The starting design is a 66-residue helical minibinder that sets helices 1 and 3 against a diphosphoinositol-polyphosphate diphosphatase from Flavobacteriaceae. A structure prediction model supplies every structure and binding outcome here, and none is measured.

Target sequence: MQTTFKNNRVIFLFMLSVVCFVPTSHAQELPFQQIESSHFHNLYKLNDNLYRSEQPSKKGMKDLESLGIQSVINFRRKPTDEQKLKGLDLELYNLPLKAGELDVDDIFTALQTIQQAEQPVLIHCWHGSDRTGAIVAASRMVFENWSKDKAIAEFTDKRFGYHKKMYPNLIPLLESLDVALLKSKLKAEL

Starting binder: RRTREQRREIRRYFRQQAREKLQRMRRRGRSTDRIERLAQRVLHNRSPDQLEDDFEDLQDAVDDLD

Structure prediction before any mutation:
Amino acid sequence: MQTTFKNNRVIFLFMLSVVCFVPTSHAQELPFQQIESSHFHNLYKLNDNLYRSEQPSKKGMKDLESLGIQSVINFRRKPTDEQKLKGLDLELYNLPLKAGELDVDDIFTALQTIQQAEQPVLIHCWHGSDRTGAIVAASRMVFENWSKDKAIAEFTDKRFGYHKKMYPNLIPLLESLDVALLKSKLKAEL
Amino acid sequence: RRTREQRREIRRYFRQQAREKLQRMRRRGRSTDRIERLAQRVLHNRSPDQLEDDFEDLQDAVDDLD
């Protein structure tokens, strides 16, 4: 029995297996990077100018300052960050949002604030999942020219924890955005 | 507006989170009167529109212990 013949069959099958096992991993190659910190479980760098997280603790705020973040935008309905930011060189913006009632005007205001704030910017709510995730998806479409499908795929990535059953309104909202109009309005306001 | 199903999911989620958090605080001897009152508001509040705010108050009270 020729080992060459056996080796040729194994090599051929291996090459077919490699081709068959080429993963459709494009969804897993979304460009966000988790930032390791003992004070966060949901902190991600999205690009050079934008980060997302859950509600930072006081120690978490110090980590954000150490990363070179300049501004924090709080989407929670209460002003939860003032005491946590004392003594730190971070600008605070409070933009209260309701996840179940989020609308296009809320999205516009959030995007305008990100655009005008000292960058890099950290945006957060309580979990960093629903309000924050929706604003991130809108920022991808408007500032980075992502398709709606790609932005919504990132929004629904399990690592971020979107609560679809509680806030099913957020996906139709994102699908309905007039991205060209949002870009035009943001440009006119500059 | 929120549907009946959304209201049920909101109640279920926040009440489950509050139960777990209250049990954890009690086991560790860290459940203050404030934490007990806020947890009971979430567990027995019948208005789903207010449950998110009530739970965030509970979570902030727990975080303030650290």

Residues numbered above 66 are the target's, and the rest are the binder's unless I say otherwise. On helix 1, Q6, E9, I10 and Y13 lie along K165, M166 and P168, with Y13 also reaching H127 and H163. On helix 3, D53, E56, D57 and D60 form salt bridges with R76, R77, K78 and R131, while E52 hydrogen-bonds to Y167 and Q59 rests on W126. Each mutant is built on the best design so far, the incumbent.

Against the incumbent, E9L+Y13L+D53E is predicted to be a poorer binder, and it is dropped. Leucine cannot reproduce Y13's hydrogen bonds to H127 and H163, a plausible cost. But E9 against K165 and D53 against R77 change too, and with no reliable pose the blame stays shared.

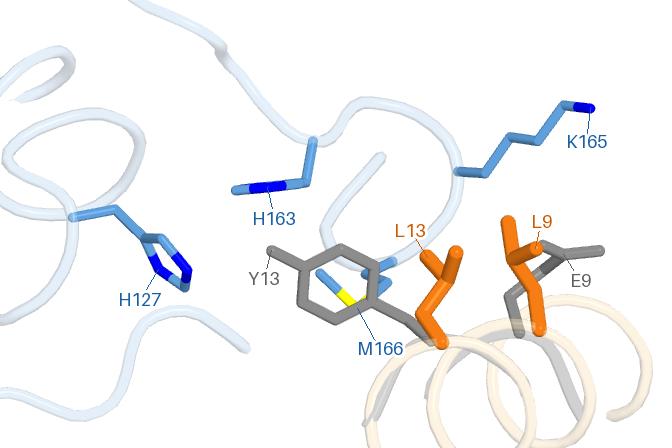
Y13L and E9L laid onto the earlier pose near H127, H163, K165 and M166, with old side chains gray, new ones orange and target residues blue. In every panel, a dashed line is a polar contact in that particular model; the description keeps to bonds found in a majority of the models.

Predicted affinity after R1N+D53G+D60E falls below the incumbent's. The model cannot place this mutant with confidence. R1 has no steady contact to lose, but glycine removes D53's salt bridge to R77 and may loosen helix 3. E60 keeps the charge that pairs with R76, at a longer reach.

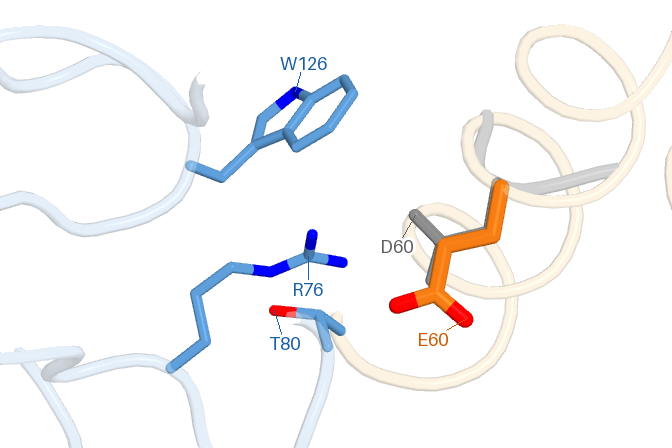
D60E laid onto the earlier pose, with target R76, T80 and W126.

D49N+E56I is expected to leave the binder about as able to bind, so the incumbent stays. Isoleucine gives up E56's salt bridges to R76 and R131, and loop residue 49 goes from grazing R77 to grazing K98. The pose shifts, bringing I10 onto P168, Y13 onto K165 and F14 onto Y167 while some other helix 1 contacts go. That new packing may offset the lost charge pairs.

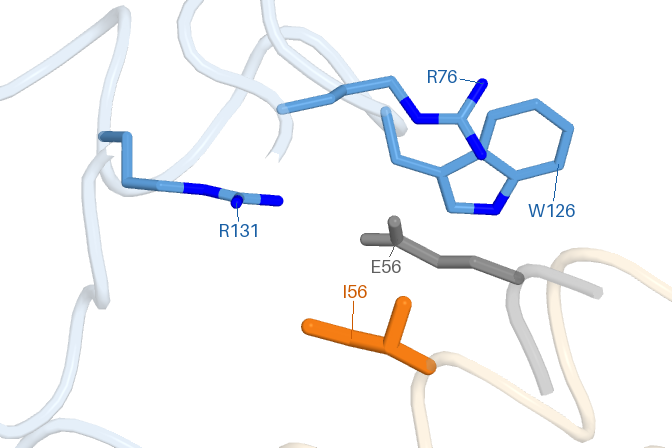
E56I with target R76, W126 and R131.

For E56W+Q59Y, the computed verdict is an impaired binder. No dependable pose emerges. Both original residues pack against W126, so a pair of large rings may crowd that spot, and tryptophan cannot pair with the arginines as E56 does.

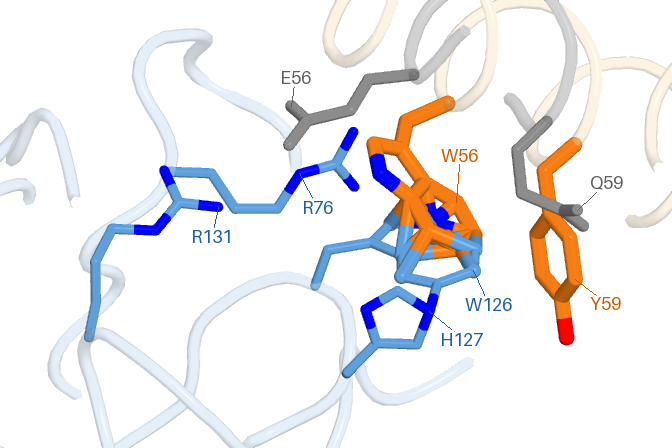
E56W and Q59Y with target R76, W126, H127 and R131.

E9N+E56R is predicted to make a poorer binder than the incumbent. Its placement is uncertain, but a positive charge where E56 meets R76 and R131 suggests repulsion. The shorter side chain at position 9, beside K165, cannot be judged separately.

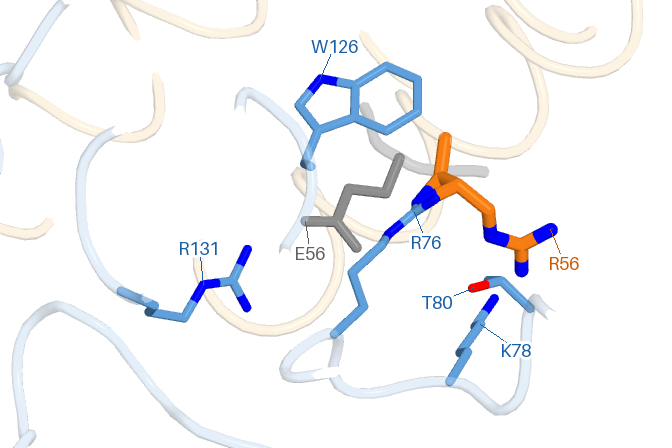
E56R with target R76, K78, T80, W126 and R131.

Modelled affinity after Q23A+E52D+Q59M stands roughly level with the incumbent's, and nothing is carried forward. D52 keeps the hydrogen bond to Y167, M59 packs on W126 as glutamine does, and position 23 stays off the interface. D63 gains packing on W126, while E9 leaves K165 and Y13 loses its hydrogen bond to H127 and its packing on H163.

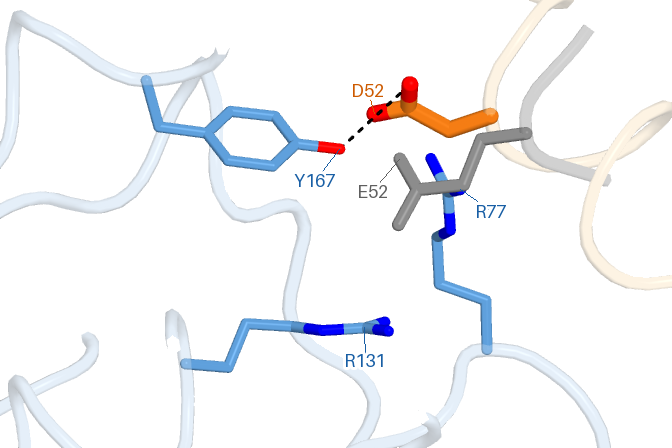
E52D with target R77, R131 and Y167.

Y13I+E52L is expected to leave the binder less able to bind. Neither new side chain can hydrogen-bond, as Y13 does with the histidines and E52 with Y167, and branched isoleucine is a poor stand-in for a flat ring. Either edit could be responsible, since the model offers no trustworthy complex.

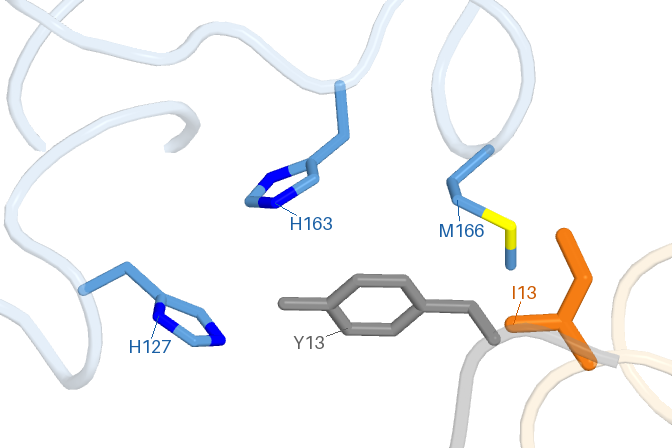
Y13I with target H127, H163 and M166.

The prediction for Q6R+E52R+D60Y is an impaired binder. The pose is unresolved, so I can only infer why. The mutant removes D60's salt bridge to R76, replaces Q6 at the M166 backbone, and turns Y167's partner from an acid into a base, all facing a patch already rich in positive charge.

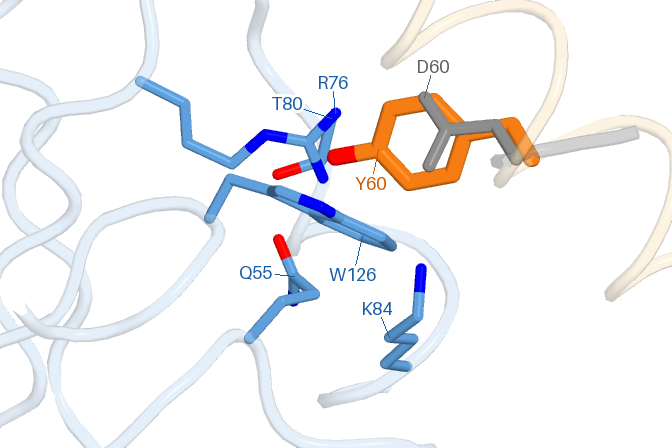
D60Y laid onto the earlier pose, with the target's Q55, R76, T80, K84 and W126.

Against the incumbent, E56Q+D63L comes out as a poorer binder in the prediction, without a settled pose. Glutamine keeps E56's shape but loses the charge that attracts R76 and R131, and D63 has no steady contact. Charge is a tempting explanation, but the isoleucine mutant holds level without it, so the cause is unclear.

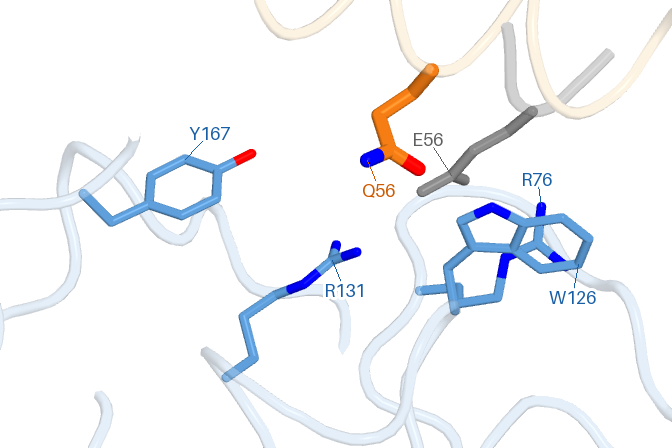
E56Q with target R76, W126, R131 and Y167.

Predicted affinity after R2E+F55W rises above the incumbent's, and this mutant takes over. The contacts explain little. Position 2 loses a faint touch on Y167, W55 only brushes W126 as phenylalanine does, and Q6 gains packing on M166. The larger ring or the reduced positive charge might help, but neither is tested alone.

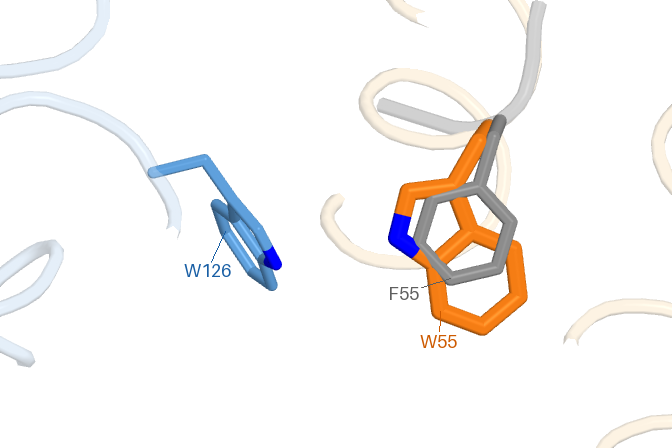
F55W with target W126.

I10L+Y13E is expected to leave the binder far less able to bind, and the model finds no convincing way to dock it. Y13 packs on H163 and M166 and hydrogen-bonds to H127, and glutamate trades that ring for a charge. Leucine at 10 also changes the shape presented to M166.

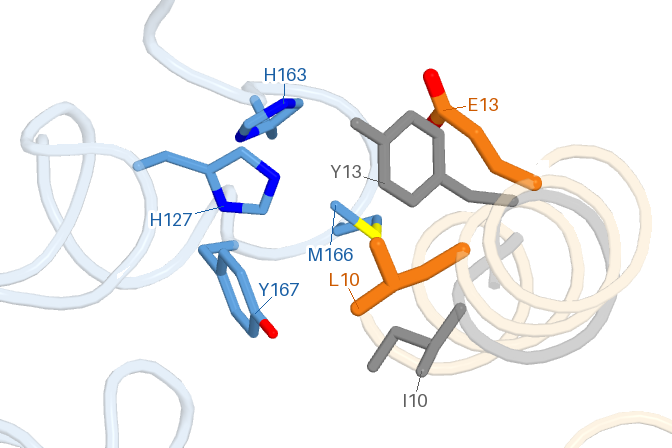
Y13E and I10L laid onto the earlier pose, with target H127, H163, M166 and Y167.

For F14I+D49E, the computed verdict is a severely impaired binder. In the incumbent, F14 packs on M166, and D49 forms a salt bridge with K98 close to the like-charged E101. Losing the ring or lengthening the acid could disturb these contacts, but there is no firm pose to check.

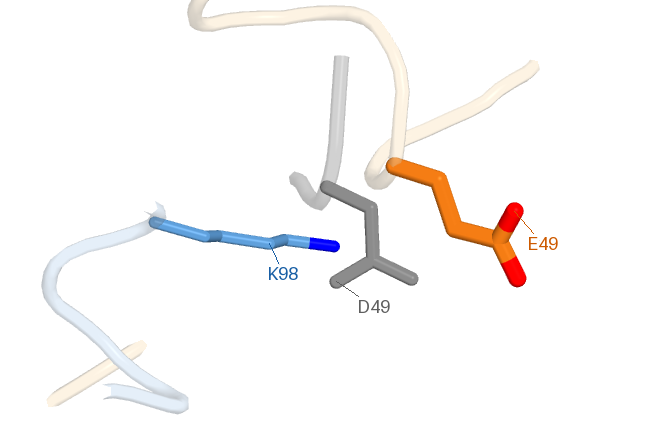
D49E laid onto the earlier pose, with target K98.

E9D+D49Y+D63N is predicted to leave binding essentially unchanged, and the incumbent remains. The shorter D9 lets go of K165, Y49 replaces the K98 salt bridge with a hydrogen bond from its backbone, and N63 settles onto W126. The pose shifts, and Q6 loses M166 and P168 while I10, Y13 and F14 gain packing nearby. It looks like an even trade.

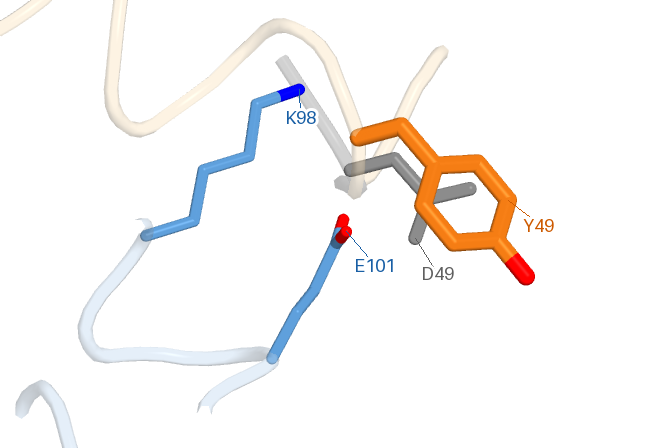
D49Y with target K98 and E101, the old binder laid onto the new pose.

Modelled affinity after E2L+E9N stands far above the incumbent's, and both edits are kept. L2 packs on G100, where glutamate has no steady contact. N9 still lies against K165, but its amide now hydrogen-bonds to that residue's backbone, and it also packs on M166, which Q6 stops doing. Either new contact could drive the gain. In hindsight, E56R looks the likelier problem in E9N+E56R.

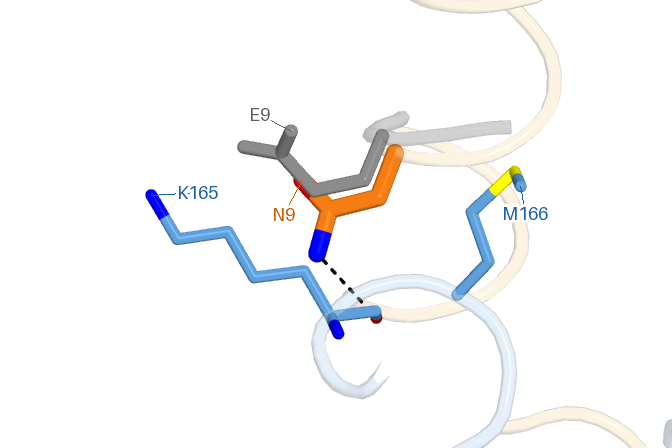
E9N with target K165 and M166.

F14Y+Q59M is expected to leave the binder about as able to bind, so it is not adopted. Tyrosine keeps a ring on M166, methionine keeps the contact with W126, and N9 loses its packing on M166. The added hydroxyl finds no evident partner.

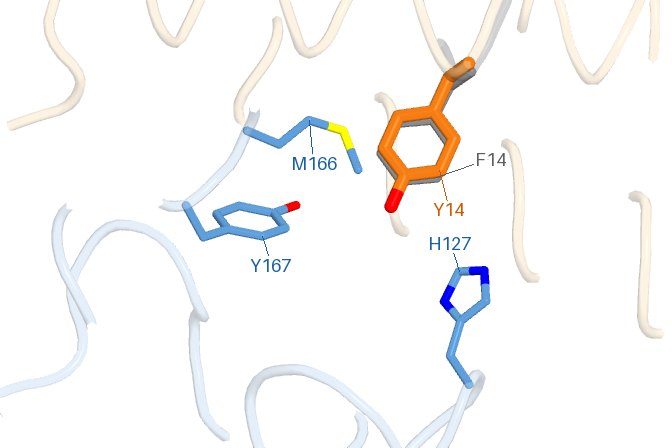
F14Y with target H127, M166 and Y167.

The prediction for L2K+F14Q+Q59Y is a badly impaired binder with no credible pose. Lysine puts a charge where L2 meets G100, glutamine takes the ring away from M166, and tyrosine adds bulk beside W126. Any of these could hurt.

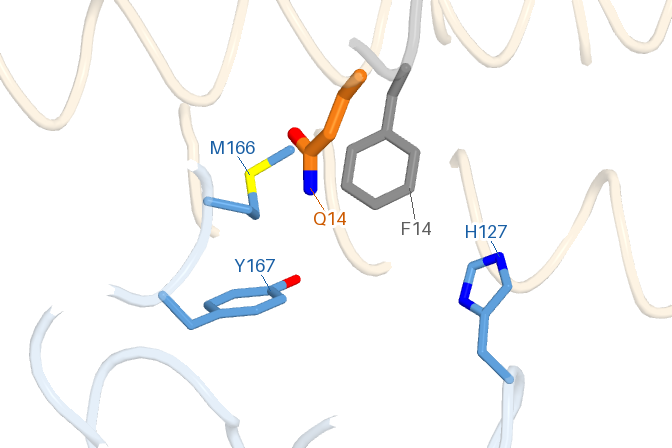
F14Q with target H127, M166 and Y167.

Against the incumbent, R7K+S31A+Q59M is predicted to be a better binder, and it becomes the new incumbent. Positions 7 and 31 have no steady target contact before or after, and position 59 stays on W126. Methionine suits an aromatic face, but the earlier mutants carrying Q59M only draw level, so the contacts leave this gain unexplained.

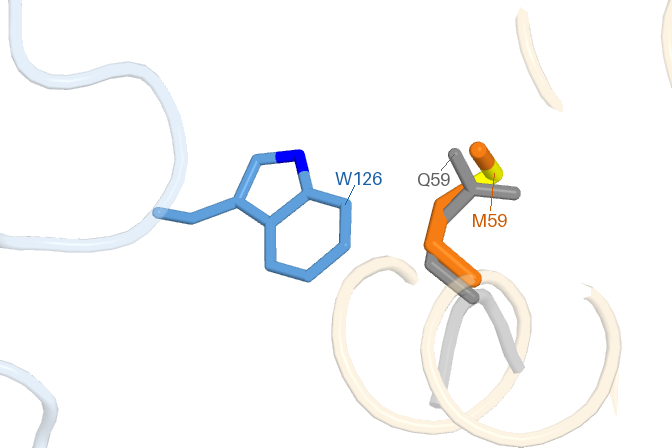
Q59M with target W126.

Computed affinity after Y13F+D49E stands about level with the incumbent's, which stays in place. F13 loses the hydrogen bond to H163 but keeps the packing on H163 and M166, suggesting that the ring matters more than the hydroxyl. E49 only grazes E101, which D49 sits close to. That tolerance points toward F14I as the trouble in F14I+D49E, though the background differs.

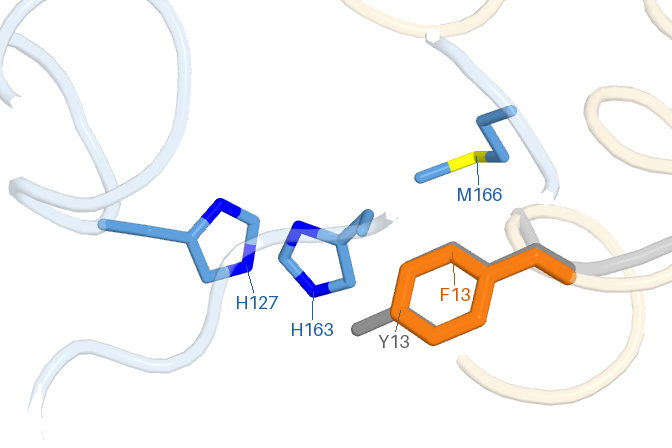
Y13F with target H127, H163 and M166.

The best design overall carries R2L+R7K+E9N+S31A+F55W+Q59M relative to the start. It is predicted to bind far better than the starting design, with a confidently modelled interface.

Final binder: RLTREQKRNIRRYFRQQAREKLQRMRRRGRATDRIERLAQRVLHNRSPDQLEDDWEDLMDAVDDLD

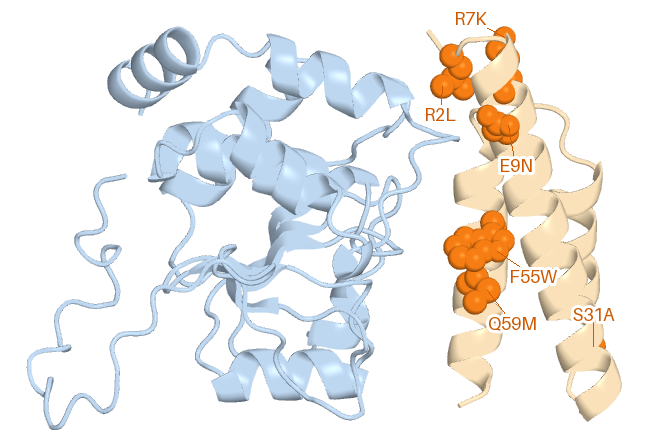
The final complex, with the target pale blue, the binder pale orange and side chains that differ from the start as orange spheres.

So what does this target want? Around M166, the predictions favor nonpolar packing from I10 and aromatic rings at 13 and 14, where phenylalanine and tyrosine both appear acceptable. They favor amides at 6 and 9, which hydrogen-bond to the backbone of M166 and K165, and a leucine at 2 against G100.

On helix 3, they favor keeping the acids: E52 with R131 and Y167, D53 with R77, E56 with R76 and R131, D57 with K78, and D60 with R76. Aspartate is tolerated at 52, as is isoleucine at 56 in a shifted pose. W126 takes a flexible methionine at 59 and a tryptophan at 55, which in the final model packs on both W126 and H127. Loop position 49 accepts varied side chains.

The predictions argue against losing the ring at 13 or 14, putting arginine at 52 or 56, and placing large aromatics at 56, 59 or 60. Every one of those edits comes with others, so treat them as patterns in the predictions that still need testing singly.